# Side chain by side chain: a minibinder for phosphoadenosine phosphosulphate reductase domain protein

The target is a phosphoadenosine phosphosulphate reductase domain-containing protein from Enterobacteriaceae. The sequence used here may represent just one domain of it.

Target sequence: MSIYKIPLPLNILEAARERITWTLNTLPRVCVSFSGGKDSGLMLHLTAELARHMGKKICVLFIDWEAQFSCTINYVQSLRELYTDVIEEFYWVALPLTTQNSLSQYQPEWQCWEHDVEWVRQPPQDAITDPDFFCFYQPGMTFEQFVREFAEWFSQKRPAAMMIGIRADESYNRFVAIASLNKQRFADDKPWTTAAPGGHSWYIYPIYDWKVEVYWQ

The binding site is mostly helical, with a few contributions from loops. It offers greasy side chains such as Leu42, Leu46, Phe69 and Trp210, mixed with polar and charged ones such as Arg17, His45 and Glu49.

The binder is a 69-residue miniprotein that meets the target with two helices.

Starting sequence: GEETREERERRARIASALDFLESAQFQIAFLTKFFDSEGGDDAEERKKIVVIFLEKFIVDTIEEIKENL

Each mutant is made from the best design so far, called the parent, and is compared with it. All structures and binding changes described here are computed predictions, not laboratory observations.

## A12S

When A12S is introduced into the parent, predicted binding to the target holds steady. Ala12, on the binder's first helix, rests against the target's Trp65. Serine adds a hydroxyl to that small side chain and finds no lasting partner on the target.

Giving up the tryptophan contact has no apparent cost, which suggests that it contributes little. The parent keeps its alanine.

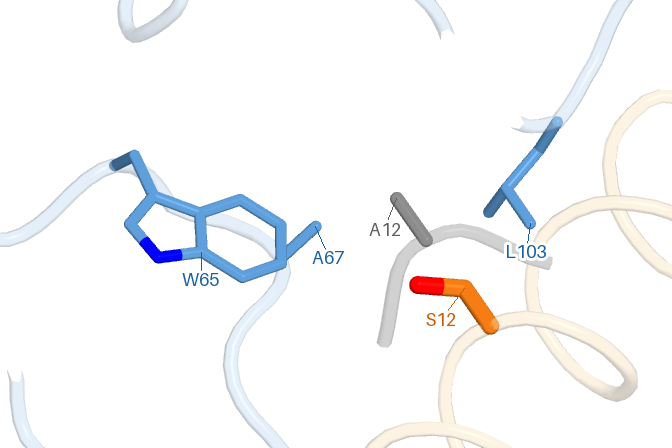
A12S near the target's Trp65, Ala67 and Leu103, with the old side chain in gray, the new one in orange and target residues in blue. Throughout, dashed lines are the polar contacts of just the one model drawn; the text follows the consensus of the predictions, so the two can differ.

## I49Y

For binding to the target, I49Y is predicted to be detrimental. Ile49, on the binder's second helix, only grazes the target's Leu82, whereas the larger tyrosine settles against it.

Over on the first helix, however, binder Ser23 stops packing against target Lys38, and binder Leu31 loses target Leu42. The bulky ring may shift how the binder sits, so that a local gain is paid for elsewhere. The mutation is dropped.

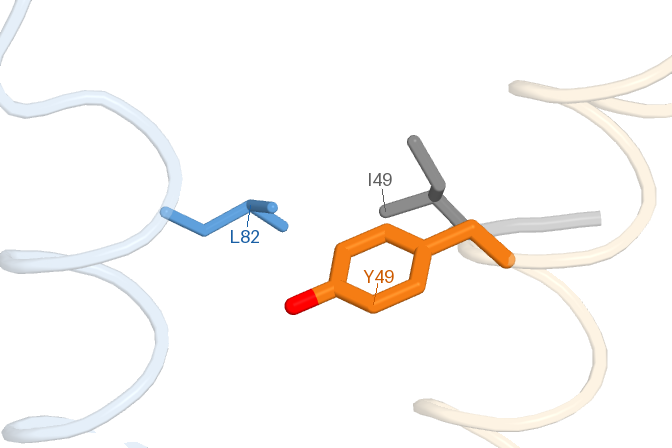
I49Y on the binder, beside the target's Leu82.

## Q27K

Per the model, Q27K probably lowers affinity for the target. Gln27, on the binder's first helix, lies against the target's Leu42. Lysine merely brushes that leucine and the target's Lys38 and Asp39, forming no salt bridge with the aspartate.

Nearby packing changes in both directions: binder Phe57 picks up target Cys71 and Thr72, for example, while binder Phe20 loses target Tyr75. A positive charge may be poorly suited to a spot flanked by a leucine and another lysine. Gln27 stays.

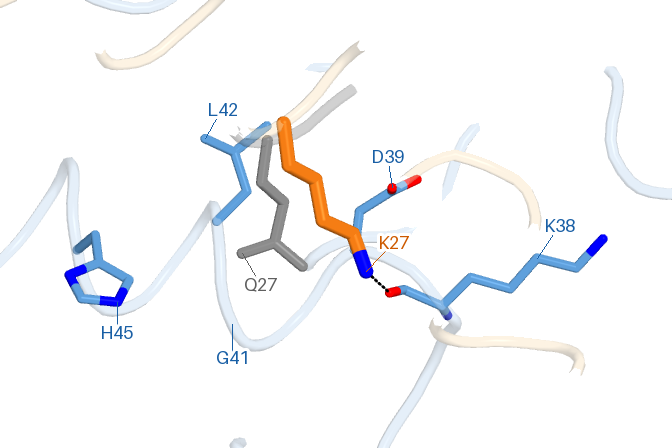
Q27K among the target's Lys38, Asp39, Gly41, Leu42 and His45.

## F30V

The modelled outcome of F30V is a gain in binding to the target. Phe30, on the binder's first helix, reaches into a hydrophobic cluster made of the target's Leu8, Leu13, Leu42, Leu46 and Trp210. Valine keeps only Leu8 and Leu42, while farther along the helix binder Ser37 gains a hydrogen bond to target Glu14.

Less packing would not ordinarily explain an improvement. One possibility is that the ring crowds this patch, and that valine lets the helix settle while still presenting a greasy surface. F30V is carried forward.

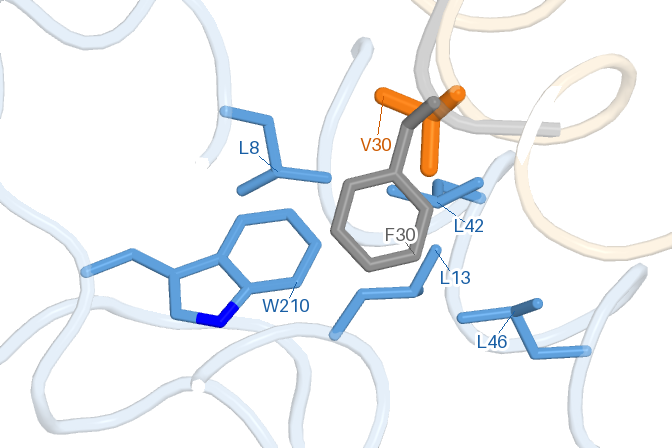
F30V with the target's Leu8, Leu13, Leu42, Leu46 and Trp210.

## A17L

With A17L added to the parent, computed binding improves. Ala17, on the binder's first helix, already touches Phe69 in a target loop, and leucine offers the same ring a larger nonpolar surface.

The binder's neighboring aromatics adjust too. Its Phe20 leaves target Tyr75 for Phe69 and Cys71, and its Phe57 also reaches that cysteine. The gain plausibly comes from a snugger hydrophobic cluster around this part of the target. A17L joins F30V in the parent.

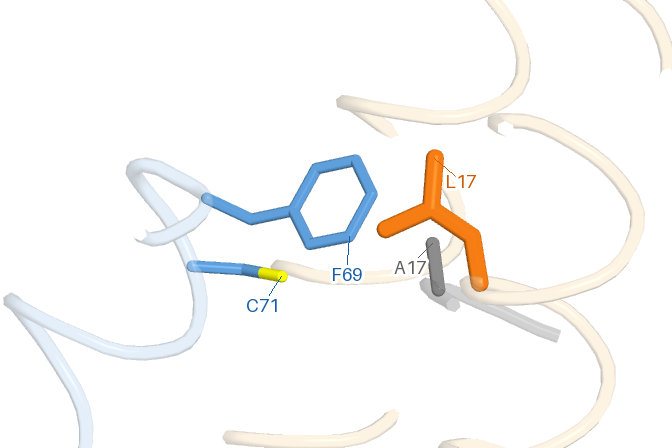
A17L beside the target's Phe69 and Cys71.

## S37Y

As far as predicted binding goes, S37Y is neutral. Ser37, on the binder's first helix, hydrogen-bonds to the target's Glu14 and Arg17. Tyrosine gives up those bonds and leans on Glu14 instead, and the backbone hydrogen bond from binder Phe34 to target Arg17 also disappears.

The new packing may offset the lost polar contacts, or those bonds may be worth little in competition with water. The parent retains serine.

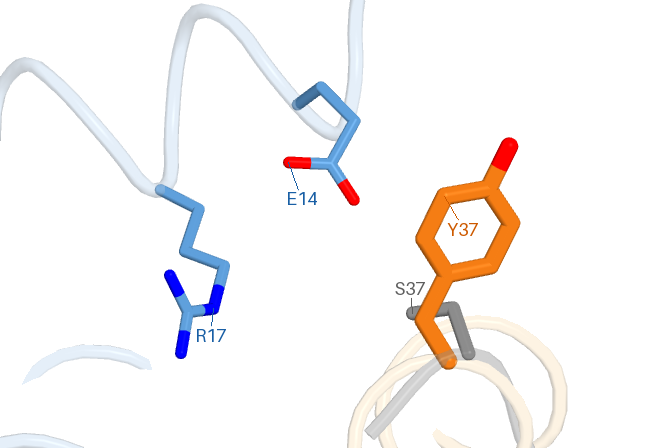
S37Y next to the target's Glu14 and Arg17.

## K33W

According to the model, K33W lowers affinity for the target. In the parent, Lys33 on the first helix only skims the target's Leu8, Leu10 and Leu13. Tryptophan makes much fuller contact, spreading over the target's Leu10, Leu13, Glu14 and Arg17.

Meanwhile, binder Val30 loses target Leu8, and binder Phe34 gains target Glu49. These contacts do not clearly explain the decline, though the large ring may disturb the fit of its neighbors. The mutation is not kept.

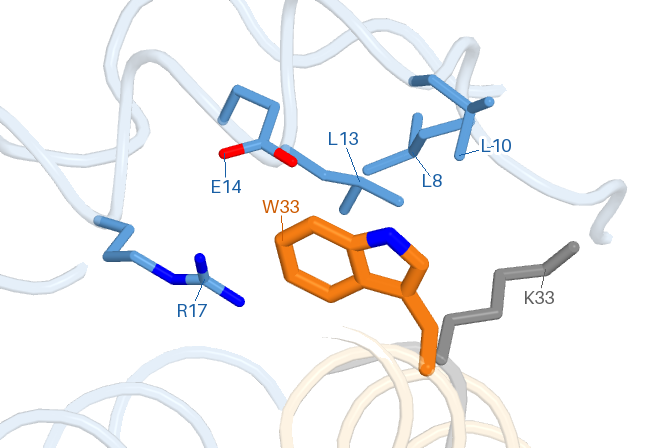
K33W with the target's Leu8, Leu10, Leu13, Glu14 and Arg17.

## L54F

L54F results in a predicted loss of binding. Leu54, on the binder's second helix, sits just within reach of the target's His45 and Tyr75, and phenylalanine presses against both.

Pairing aromatic rings is often favorable, but here the surroundings rearrange. Binder Phe20 swaps target Phe69 for Tyr75, binder Phe57 swaps target Cys71 for Asn74, and binder Glu64 loses its hydrogen bond to that cysteine's backbone. Loosening this region may cost more than the new contacts return. Leu54 remains.

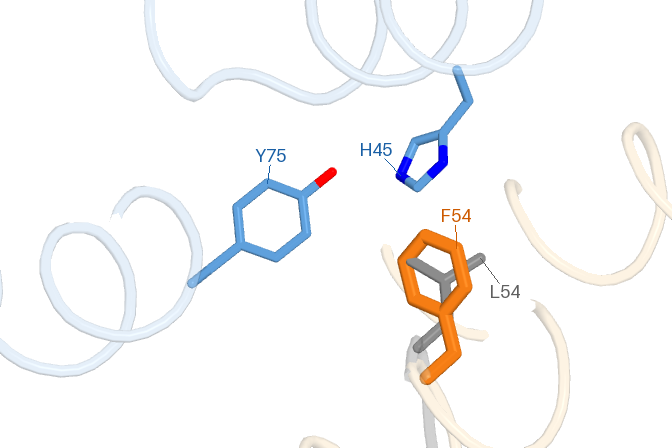
L54F alongside the target's His45 and Tyr75.

## V50E

When V50E enters the parent, predicted binding declines sharply. Val50, on the binder's second helix, makes light contact with the target's His45, Glu49 and Tyr83. The glutamate mutant cannot be placed on the target with confidence, so its contacts are unknown.

A likely difficulty is that the new negative charge would lie near target Glu49 and might have to shed water to fit. Even a residue with little contact can occupy a space that is sensitive to chemistry. The parent keeps valine.

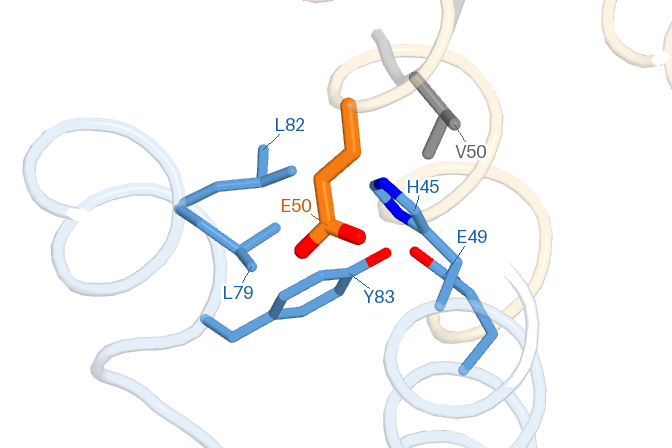
V50E laid onto the parent's pose, near the target's His45, Glu49, Leu79, Leu82 and Tyr83.

## F34D

For modelled binding, F34D is harmful. Phe34, on the binder's first helix, nestles against the target's Arg17, Leu46 and Leu50, and its backbone hydrogen-bonds to the arginine. Aspartate forms a salt bridge with that arginine and touches target Leu13 and Leu46, but loses Leu50 and the backbone bond.

The charge pair apparently cannot make up for replacing a broad hydrophobic ring with a carboxylate among leucines. The mutant is set aside.

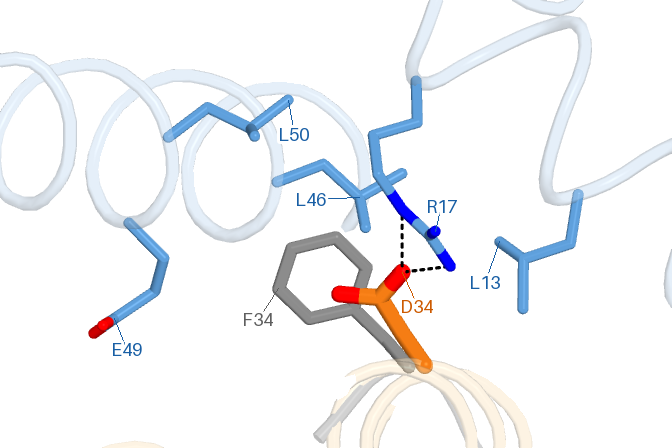
F34D among the target's Leu13, Arg17, Leu46, Glu49 and Leu50.

## F57L

Per the model, F57L leaves affinity essentially unaltered. Phe57, on the binder's second helix, contacts the target's Cys71 and Tyr75, and leucine holds on to the tyrosine alone. Binder Glu64 also lets go of target Cys71, while binder Phe20 moves from target Phe69 to Tyr75.

A smaller hydrophobic side chain seems sufficient here. Similar shifts accompany the decline with L54F, so they are unlikely to be the whole explanation for that result. The parent is unchanged.

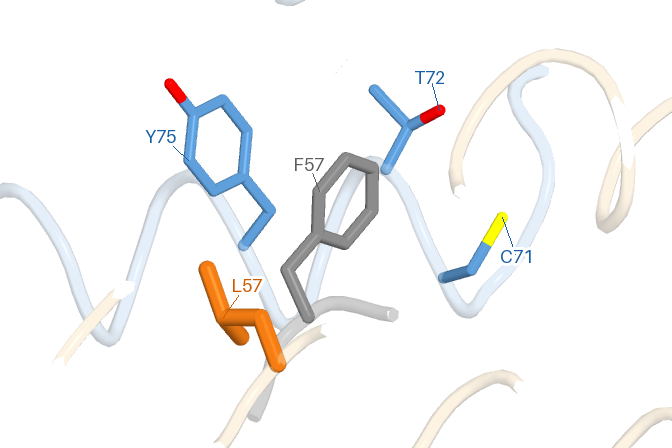
F57L beside the target's Cys71, Thr72 and Tyr75.

## F34Q

The computed outcome of F34Q is a large loss of binding. Where the binder's Phe34 covers the target's Arg17, Leu46 and Leu50, glutamine touches only the arginine and lacks the backbone hydrogen bond.

Together with F34D, this suggests that the target's leucines need a substantial nonpolar partner. Aspartate at least offers a salt bridge and some leucine contact, which may be why it suffers less. Phe34 stays in place.

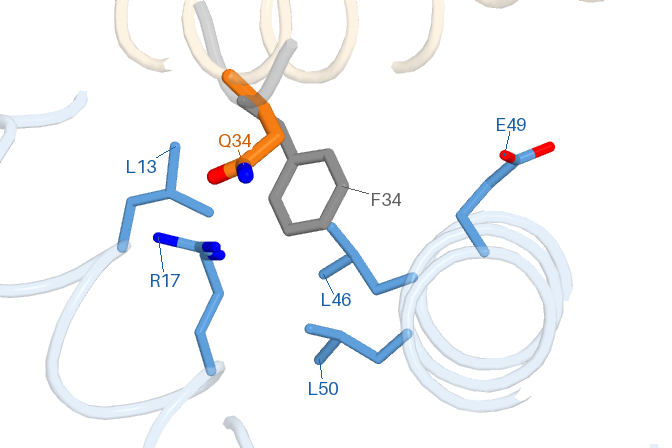
F34Q with the target's Leu13, Arg17, Leu46, Glu49 and Leu50.

## K33P

When the parent takes on K33P, expected binding stays about level. Proline replaces the glancing contacts of binder Lys33 with packing against the target's Leu13. Binder Phe26 gains target Lys38 and binder Val30 gains target Trp210, while other contacts lapse, including that of binder Leu31 with target Leu46.

Proline often strains a helix because it cannot donate a backbone hydrogen bond, but here the gains and costs appear to balance. The mutation is not carried forward.

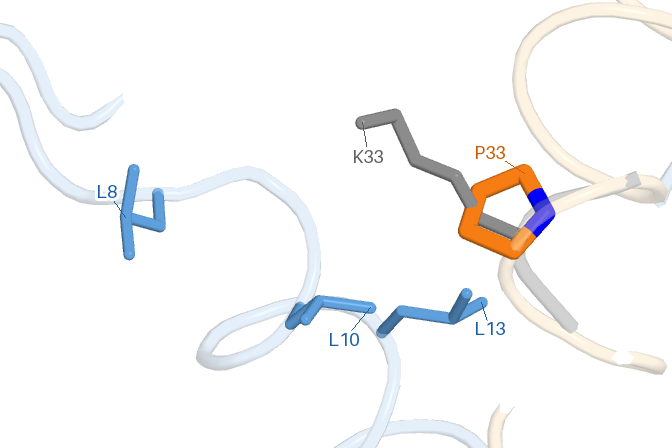
K33P near the target's Leu8, Leu10 and Leu13.

## F53V

For binding to the target, F53V is predicted to be beneficial. Phe53, on the binder's second helix, spans the target's His45, Tyr75, Ser78, Leu79 and Leu82. Valine retains just Tyr75 and Leu82.

Other binder residues now engage: Leu54 with target Tyr75, Lys33 with target Leu8, and Phe34 with target Glu49, although some packing on target Arg52 and Cys71 is lost. As with F30V, trimming a ring may let the rest of the binder sit more comfortably. F53V becomes part of the parent, alongside A17L and F30V.

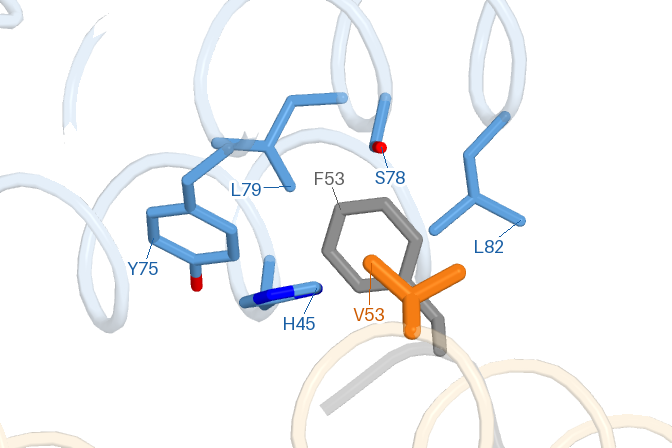
F53V among the target's His45, Tyr75, Ser78, Leu79 and Leu82.

## F34I

The model indicates that F34I reduces affinity for the target. In this parent, Phe34 lies across the target's Arg17, Leu46, Glu49 and Leu50. Isoleucine reaches only the arginine, and binder Ser37 loses its hydrogen bond to that same residue.

Being hydrophobic is evidently not enough at this position. The shorter, branched side chain probably lacks the reach and flat face of the ring. The parent keeps phenylalanine.

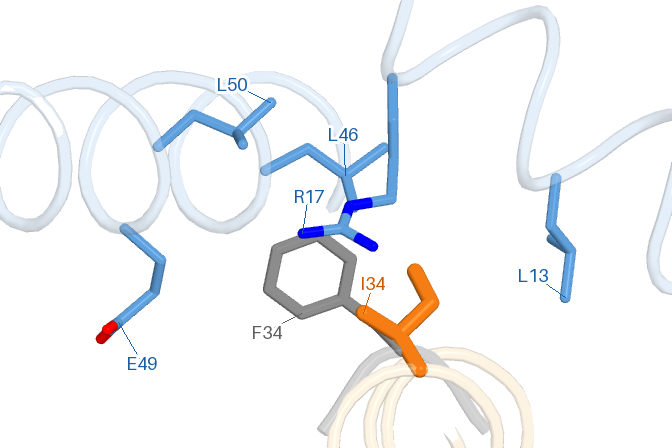
F34I beside the target's Leu13, Arg17, Leu46, Glu49 and Leu50.

## E64K

The predicted result of E64K is weaker binding to the target. Glu64, on the binder's second helix, rests on the target's Phe69 and Ser70 and hydrogen-bonds to the backbone of Ser70 and Cys71. Lysine still touches this stretch and bonds to the serine, but the backbone bonds are gone, as is the hydrogen bond from binder Asp60 to target Asn74.

A carboxylate can accept hydrogen bonds from backbone NH groups at the start of a helix, which lysine's amine cannot do. That difference likely contributes to the loss, and Glu64 is retained.

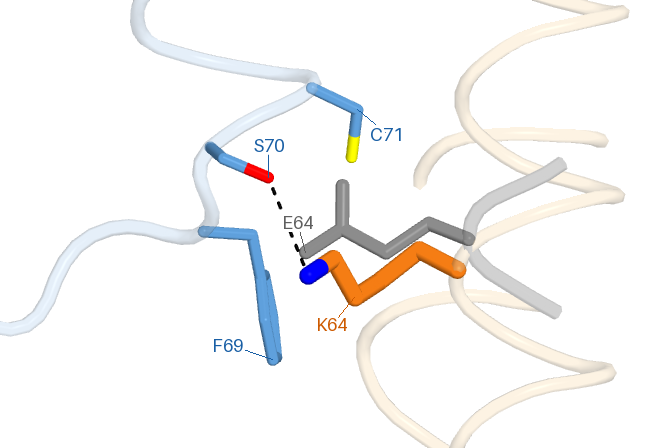
E64K next to the target's Phe69, Ser70 and Cys71.

## The final design: A17L/F30V/F53V

The best design of the series carries A17L/F30V/F53V. Its predicted binding is far better than that of the starting design, and its interface is modelled with confidence.

Final sequence: GEETREERERRARIASLLDFLESAQFQIAVLTKFFDSEGGDDAEERKKIVVIVLEKFIVDTIEEIKENL

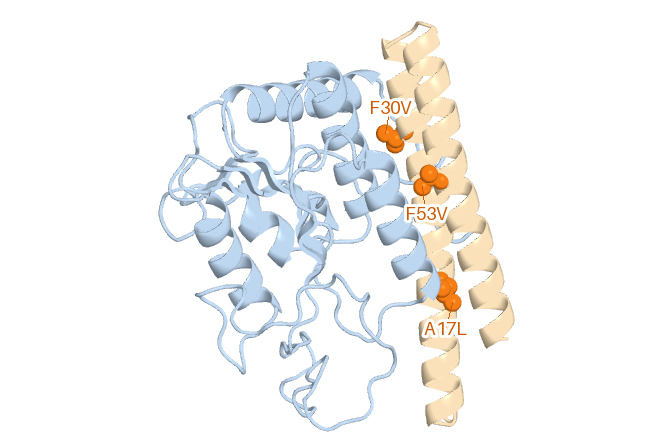
The whole final complex, with the target in pale blue, the binder in pale orange and the side chains of A17L/F30V/F53V as orange spheres.

## What this target wants from a binder

The predictions favor a hydrophobic face with each side chain sized to its spot. At binder position 34, that means phenylalanine reaching across the target's Arg17, Leu46 and Leu50, since aspartate, isoleucine and especially glutamine all fall short. At position 17, leucine suits the target's Phe69 better than alanine does. At positions 30 and 53, valine is preferred to phenylalanine, facing target Leu8, Leu42 and Trp210 in the first case and target Tyr75 and Leu82 in the second.

Among the binder's polar residues, the model favors Glu64 against the backbone of target Ser70 and Cys71, and probably a neutral Gln27 beside target Leu42. Binder positions 12, 37 and 57 look more forgiving, at least for the substitutions tried.

The predictions argue most strongly against glutamate at binder position 50 and glutamine at 34. They also disfavor lysine at 64, probably lysine at 27, and large aromatics at 33, 49 and 54, even though those rings add local contact. On this surface, the fit of both helices together seems to matter more than how much any single side chain touches.